The target is preprotein translocase subunit SecB from Thermotogaceae.

Target sequence: MMKQKNSIIPSRSFFRMLGYFIEEAKFQLKEVKGNFIDYQLELEPEFGKIVHQKDYFSRSIVLGVYIRGRQGNVQVHDMYVRIKGKFEANIEESSEDLFDKLCKYNGLMNLLIIVRSFVATTTAQMGIHPVLIPMIDLTKVEVN

Starting minibinder: MERSFRIIILFREAPGPVSEEEYEEGLREFVERKKAEGYPAYLVPEPDGRIAAYTIIVEDEDGDEESVVVDV

Predicted structure:
Amino acid sequence: MMKQKNSIIPSRSFFRMLGYFIEEAKFQLKEVKGNFIDYQLELEPEFGKIVHQKDYFSRSIVLGVYIRGRQGNVQVHDMYVRIKGKFEANIEESSEDLFDKLCKYNGLMNLLIIVRSFVATTTAQMGIHPVLIPMIDLTKVEVN
Amino acid sequence: MERSFRIIILFREAPGPVSEEEYEEGLREFVERKKAEGYPAYLVPEPDGRIAAYTIIVEDEDGDEESVVVDV
Repeated sequence: MMKQKNSIIPSRSFFRMLGYFIEEAKFQLKEVKGNFIDYQLELEPEFGKIVHQKDYFSRSIVLGVYIRGRQGNVQVHDMYVRIKGKFEANIEESSEDLFDKLCKYNGLMNLLIIVRSFVATTTAQMGIHPVLIPMIDLTKVEVN
Repeated sequence: MERSFRIIILFREAPGPVSEEEYEEGLREFVERKKAEGYPAYLVPEPDGRIAAYTIIVEDEDGDEESVVVDV
């Protein structure tokens, strides 16, 4: 019996982001003197219609990210980023329901990670200590 | 485009260098204060060895708020 050739072919994730761009970014930063800033991060996702391509489901997702920092009662940082990404999944390996869930959890996580990096590098470029959004695993957040 | 929920994260960070002791105490103060305000708040270790302090509030499309336990 002839042995089958063993090869490791990296498989693509059936769910992937095709691309993204940042549609809008606003940064207002005041110089601060205290040891800590308390932040409110607000995520506002918007989901496009699921489109049936020839072999793929696809969808655009827009994530609005607001970041407001305070020291006591004084707002010292006020930031906003709006990011749009396009996602797809192979129809043979997904259902519309599964694709919807992946968009709402994994898709948002992809976009949030990009925004986290953009905010850190941008605030550093603006001359302050980089603002780092916590590593939040949105796939473990239950939304009923 | 359709919005189905909103996520709010409250967290604390230092705007510059602080000692490790001062940083940990500042995060602990934040967590205790948020708990006193009625939020579930936690000190959460991150993969890079940092400690983060935050809470998560999820609003569904009907505006109902729900506090979420952050998985560590």

All structures and binding changes described here are computed predictions, and none has been checked by measurement.

## Candidate 1

Q: Is R12E+V18A likely to strengthen binding?

A: No, it probably weakens it greatly. Binder R12, in the first strand, lies against target F36 and forms a salt bridge with D38, while binder V18 touches target N35. The variant cannot be placed reliably. Putting a negative charge beside D38 is a plausible cause, though the smaller side chain at 18 may contribute.

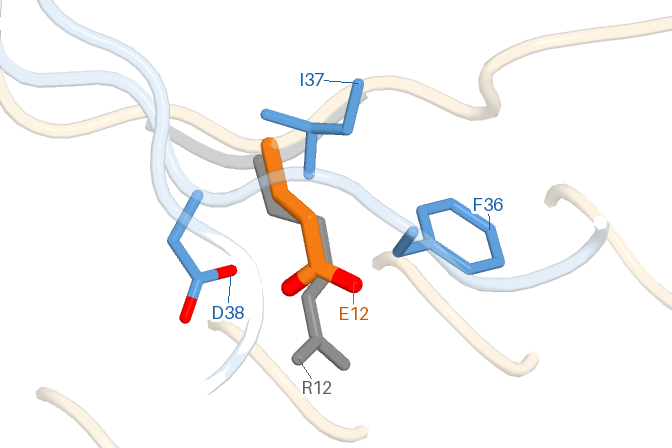
R12E near target F36, I37 and D38, with the old side chain gray, the new one orange and target residues blue. Each close-up shows one of several predicted models, with close polar atoms joined by dashes; the text follows the consensus of the predictions, so the two can differ.

## Candidate 2

Q: After I7T+Y23D, how well does this binder bind?

A: Probably far less well, and its position on the target is uncertain. Originally, binder I7 meets target L43 through both backbone and side chain, and Y23, in the binder's helix, rests on target F36. Polar replacements presumably suit these hydrophobic partners poorly.

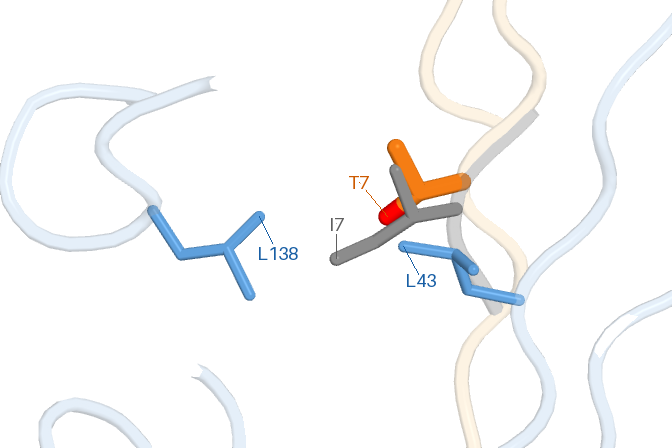
I7T with target L43 and L138.

## Candidate 3

Q: Is the R3H+A52F variant a stronger binder?

A: No, it is predicted to bind about as well. Binder position 3 gives up its salt bridge to target E44 and only grazes K104 and V143. In the binder's third strand, F52 merely brushes target L132 and P134, so its bulk adds little contact. The starting sequence remains the working design.

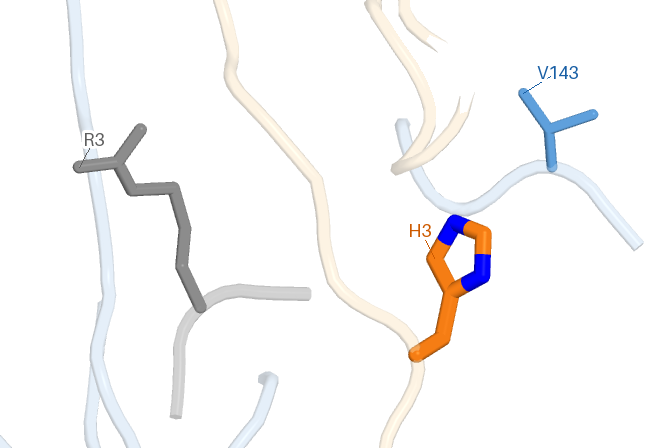
R3H near target V143, with the old binder laid onto the new pose.

## Candidate 4

Q: Is S4D+I7W+I8W likely to strengthen binding?

A: No, it probably weakens it. Binder D4 gains a salt bridge to target K104, W7 reaches target Y105, L108 and L138, and W8 hydrogen-bonds to target E42. However, binder F5 leaves target P45 and F47. The large rings may disturb the neighboring fit, so extra contacts need not mean improvement.

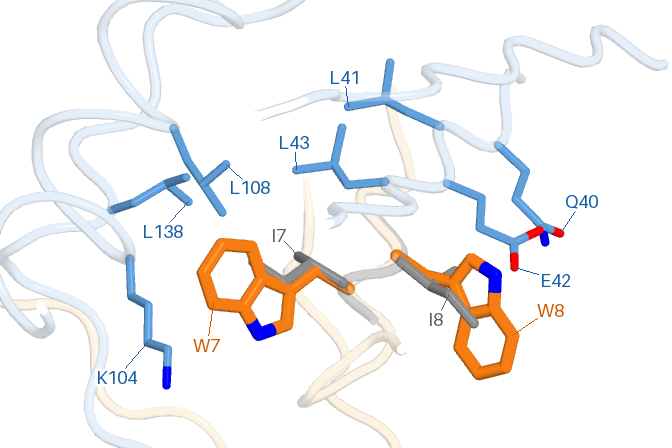
I7W and I8W among target Q40, L41, E42, L43, K104, L108 and L138.

## Candidate 5

Q: After R3Y+A14L, how well does this binder bind?

A: Probably much less well. Binder Y3 cannot keep the salt bridge to target E44, and L14 touches target F36 just as alanine does. Binder F5 also loses target L108. Since candidate 3 tolerates losing the same bridge, that loss alone seems an insufficient explanation.

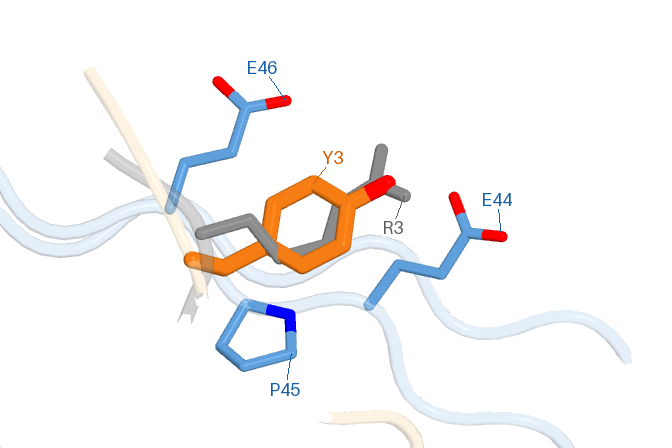
R3Y beside target E44, P45 and E46.

## Candidate 6

Q: Is the R6E+F11Y+Y23P variant a stronger binder?

A: No, it is predicted to be far weaker, with no dependable placement. Binder R6 normally pairs with target E42 and E44, which would repel glutamate. Tyrosine at binder 11 adds a hydroxyl where phenylalanine meets target Y39, L41 and P134, and proline at 23 could disrupt the binder's helix. Any of these might be responsible.

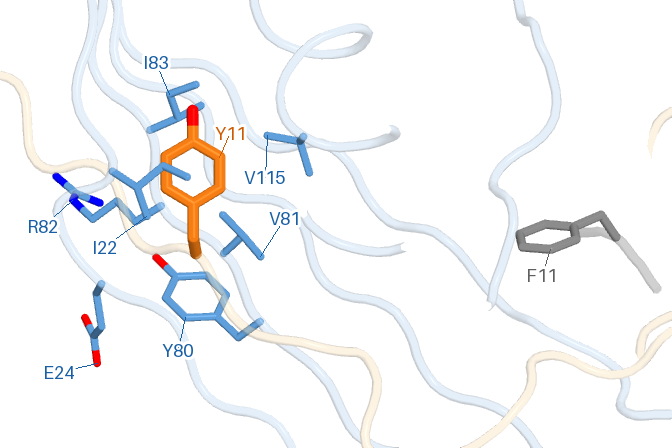
F11Y, with the variant laid onto the earlier design's pose, near target I22, E24, Y80, V81, R82, I83 and V115.

## Candidate 7

Q: Is E13N+Y23N likely to strengthen binding?

A: No, it probably weakens it. Binder N13 preserves the backbone hydrogen bond to target I37 and the contact with Y39, but binder N23 hardly reaches target F36. Losing the aromatic contact is a reasonable suspect, consistent with the other candidates that remove Y23.

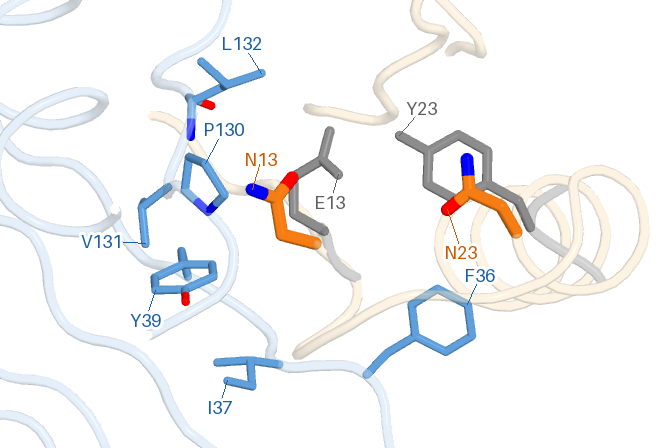
E13N and Y23N with target F36, I37, Y39, P130, V131 and L132.

## Candidate 8

Q: After M1R+I9F, how well does this binder bind?

A: Probably less well. Binder M1 nestles against target E46, F47, G48, I61 and V62, whereas arginine finds no lasting partner, perhaps because its charge suits this largely nonpolar patch poorly. Binder F9 keeps its backbone bond to target L41 and trades L43 for L138.

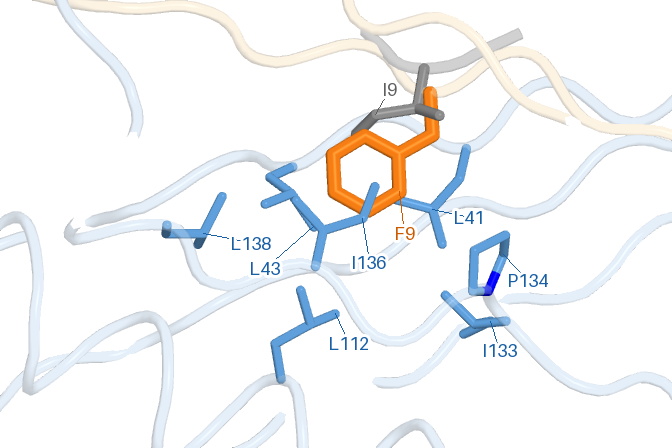
I9F among target L41, L43, L112, I133, P134, I136 and L138.

## Candidate 9

Q: Is the L10D+V69T variant a stronger binder?

A: Yes, it is predicted to be stronger. Binder L10 simply leans on target Q40, while aspartate hydrogen-bonds to it. In the binder's fourth strand, position 69 goes from no stable contact to a backbone hydrogen bond with target E142. Either could supply the gain, and both replacements enter the working design.

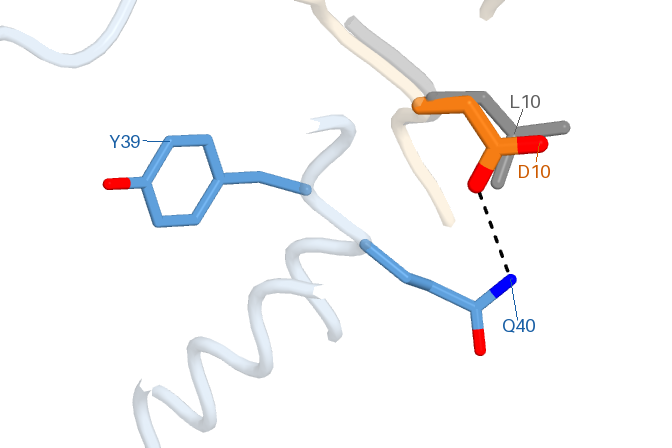
L10D beside target Y39 and Q40.

## Candidate 10

Q: Is R3Q+F30L likely to strengthen binding?

A: No, it probably weakens it sharply. In the working design, binder R3 bridges to target E44 and E46, which neutral glutamine only skims. In the binder's helix, L30 loses the contact phenylalanine makes with target D38. The effects of lost charge and lost bulk cannot be separated here.

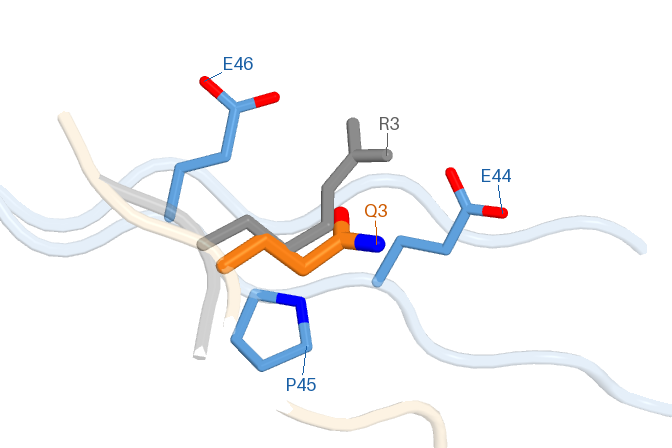
R3Q near target E44, P45 and E46.

## Candidate 11

Q: After P15S+E66L, how well does this binder bind?

A: Probably better than before. Binder P15 only presses against the target, whereas serine hydrogen-bonds to the backbone of target G34, N35 and F36. Unlike proline, it offers both a hydroxyl and a backbone NH. Binder L66 keeps the contact with target V143, plausibly a better match for leucine than glutamate. Both replacements are carried forward.

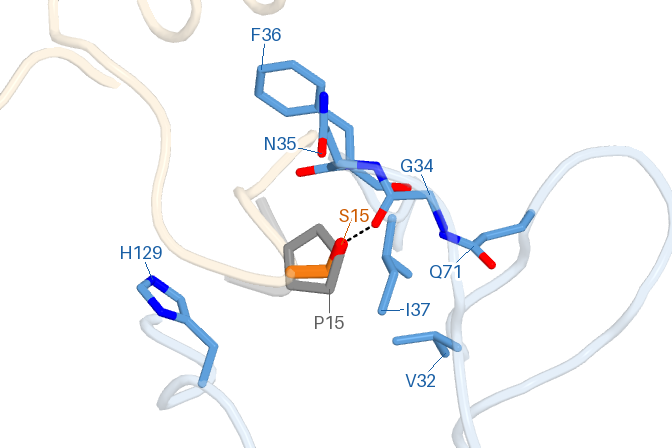
P15S with target V32, G34, N35, F36, I37, Q71 and H129.

## Candidate 12

Q: Is the E13A+A14P+S67E variant a stronger binder?

A: Yes, the prediction is stronger. Binder P14 settles against target F36, which alanine only brushes in the working design, and its ring may also stiffen the strand's end. Binder A13 and E67 retain backbone bonds to target I37 and N144, respectively, though the serine's additional bond to N144 disappears. The replacements join the working design together, their individual effects unknown.

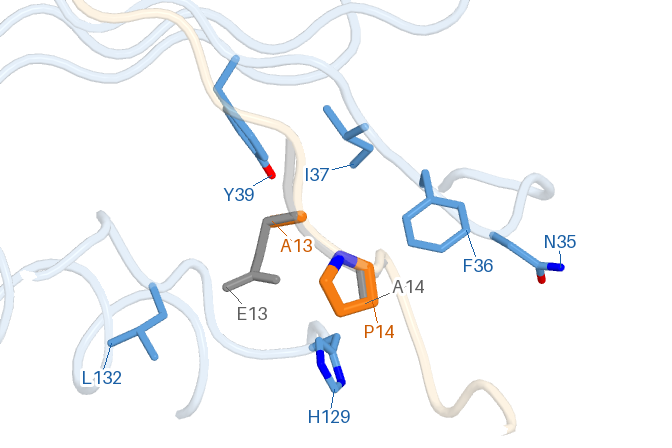
E13A and A14P near target N35, F36, I37, Y39, H129 and L132.

## Candidate 13

Q: Is M1K+T69I likely to strengthen binding?

A: No, it probably weakens it. Lysine at binder position 1, like arginine earlier, abandons the patch around target F47 and I61. Binder I69 keeps the backbone bond to target E142 but loses the hydrogen bond threonine now makes to N144. Both losses may matter.

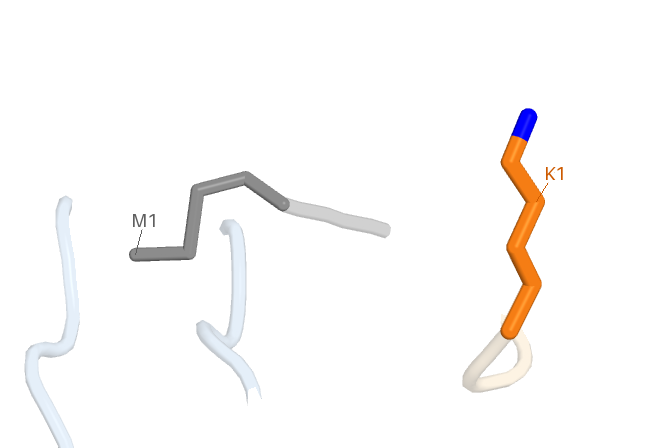
M1K, with the old binder laid onto the new pose and no target residue close enough to draw.

## Candidate 14

Q: After S4P+G26A+Y54F, how well does this binder bind?

A: Probably about as well as before. Binder P4 and A26 make firmer contact with target F47 and F36, respectively, while binder F54 keeps target I136 but loses P134. Gains and losses may cancel, and the working design is unchanged.

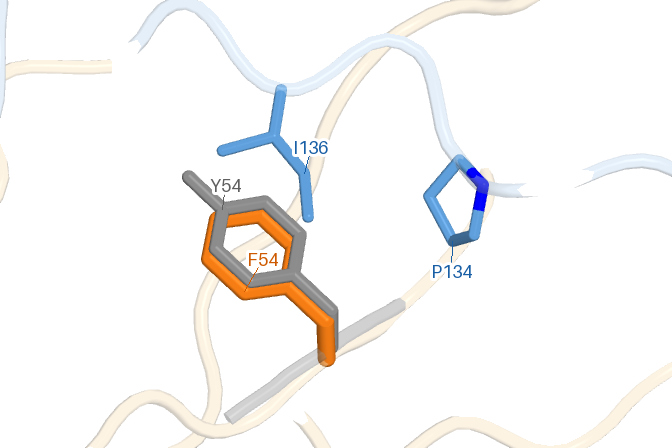
Y54F beside target P134 and I136.

## Candidate 15

Q: Is the I8V+G16V+E61A variant a stronger binder?

A: No, it is predicted to be weaker. Binder V8 still touches target Q40 and adds E42. Binder V16 takes up contact with target N35 as V18 lets go, and binder position 61 has no regular partner either way. These contacts do not clearly explain the decline.

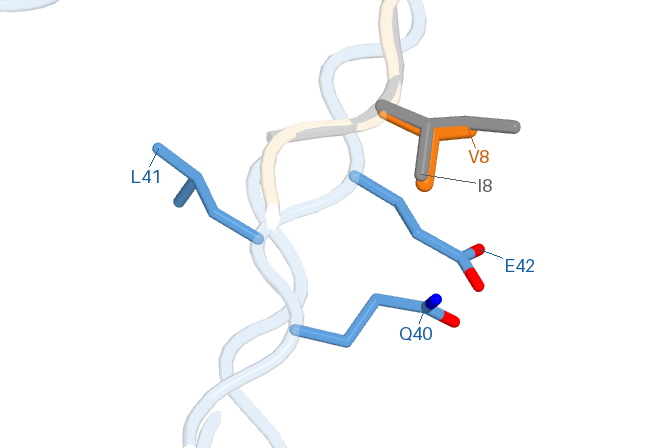
I8V with target Q40, L41 and E42.

## Candidate 16

Q: Is E2Q+R33Q+P45G likely to strengthen binding?

A: No, it probably weakens it. Binder Q2 touches target F47 but loses the backbone bond to it, and binder Q33 forfeits the helix's salt bridge to target D38. Glycine at binder 45 drops a faint contact with target M135 and may loosen the second strand. The lost polar bonds are plausible causes.

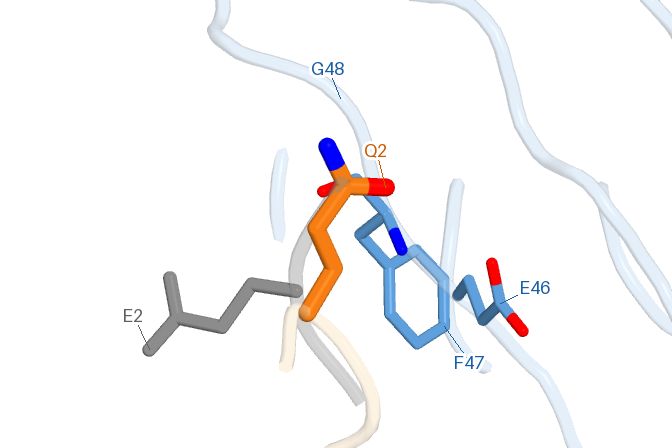
E2Q near target E46, F47 and G48.

## Candidate 17

Q: After E2D+R6M+V68A, how well does this binder bind?

A: Probably less well. Binder D2 keeps the backbone bond to target F47, and A68 rests against target V143. Binder M6 still lies along target E44 but cannot form arginine's salt bridge to E42. Together with candidate 6, this suggests that position 6 benefits from a positive charge.

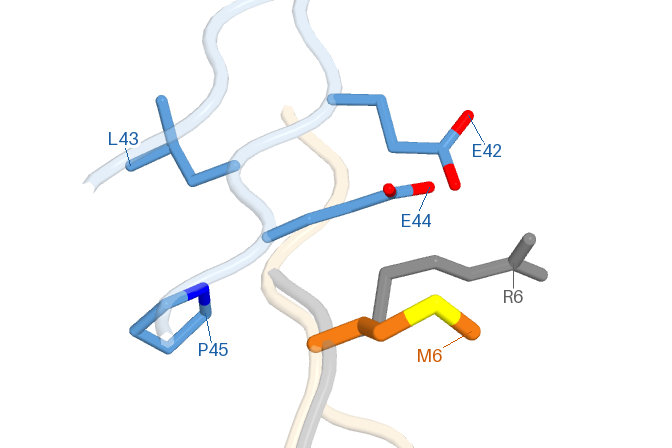
R6M beside target E42, L43, E44 and P45.

## Candidate 18

Q: Is the F11M+P45K+E46D variant a stronger binder?

A: No, it is expected to be weaker. Binder M11 trades target I133 for L41, and binder K45 finds no partner. Binder E46 forms a salt bridge with target R116 and a hydrogen bond to the M135 backbone, and aspartate loses both. It has the same charge but presumably too little reach.

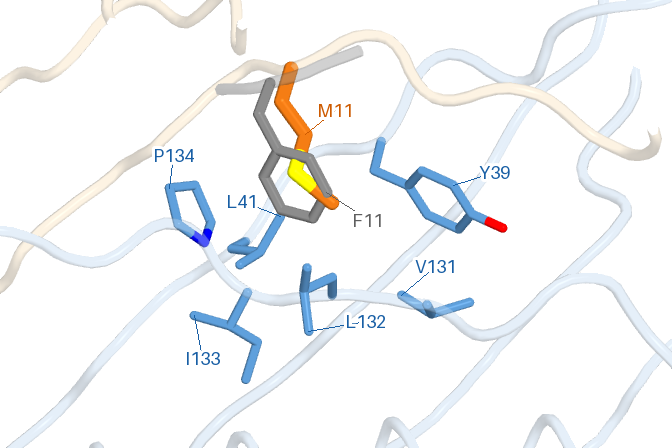
F11M among target Y39, L41, V131, L132, I133 and P134.

## Candidate 19

Q: Is I8V+Y54F likely to strengthen binding?

A: No, it probably weakens it. Binder V8 retains target Q40, while binder F54 and A52 both lose target P134. Y54F also appears in a neutral candidate, whereas both candidates carrying I8V decline. That casts suspicion on the valine, although its contacts offer no clear reason.

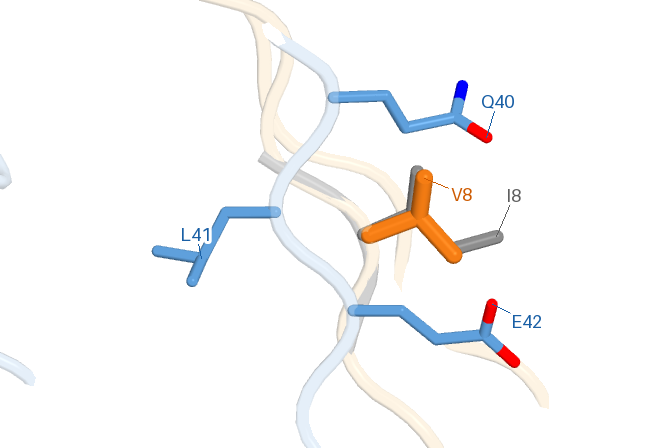
I8V near target Q40, L41 and E42.

## What the predictions favor

The best design is candidate 12, carrying L10D+E13A+A14P+P15S+E66L+S67E+V69T. It is predicted to bind far better than the starting design, and its interface is modelled with confidence.

Final sequence: MERSFRIIIDFRAPSGPVSEEEYEEGLREFVERKKAEGYPAYLVPEPDGRIAAYTIIVEDEDGDELEVTVDV

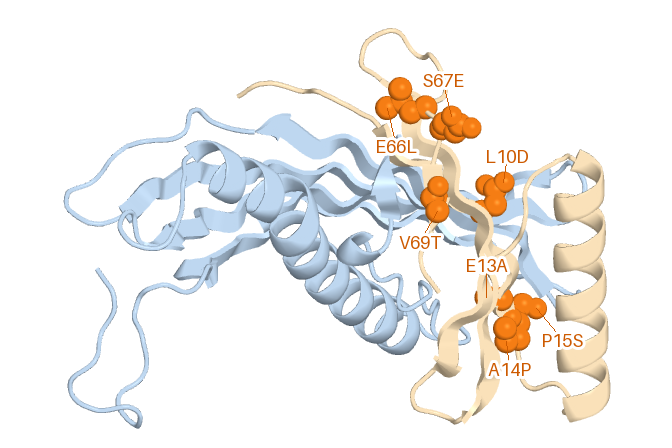
The final complex, with the target pale blue, the binder pale orange and side chains that differ from the start as orange spheres.

The predictions favor a binder that pairs backbone to backbone with the target: binder positions 7, 9, 11 and 13 with target L43, L41, Y39 and I37, and binder 67, 69 and 71 with target N144, E142 and K140. Hydrophobic side chains at binder 1, 5, 7, 9 and 11 cover the target's nonpolar surface, while Y54 meets target P134 and I136, and L66 meets target V143.

Around this core, the favored design matches charges. Binder R6 faces target E42, R12 and R33 face target D38, and the long E46 reaches target R116. Binder R3 pairs with target E44 and E46, though the evidence that it is needed is mixed. Small hydrogen-bonding side chains at binder 10, 15 and 69, and proline at 14 against target F36, accompany the predicted gains.

Because replacements come in groups, the cautions are inferences too. The predictions argue against a positive side chain at binder 1, acids at 6 or 12, a shorter acid at 46, removal of Y23 and departures from isoleucine at 7 and 8, even when larger side chains add contacts.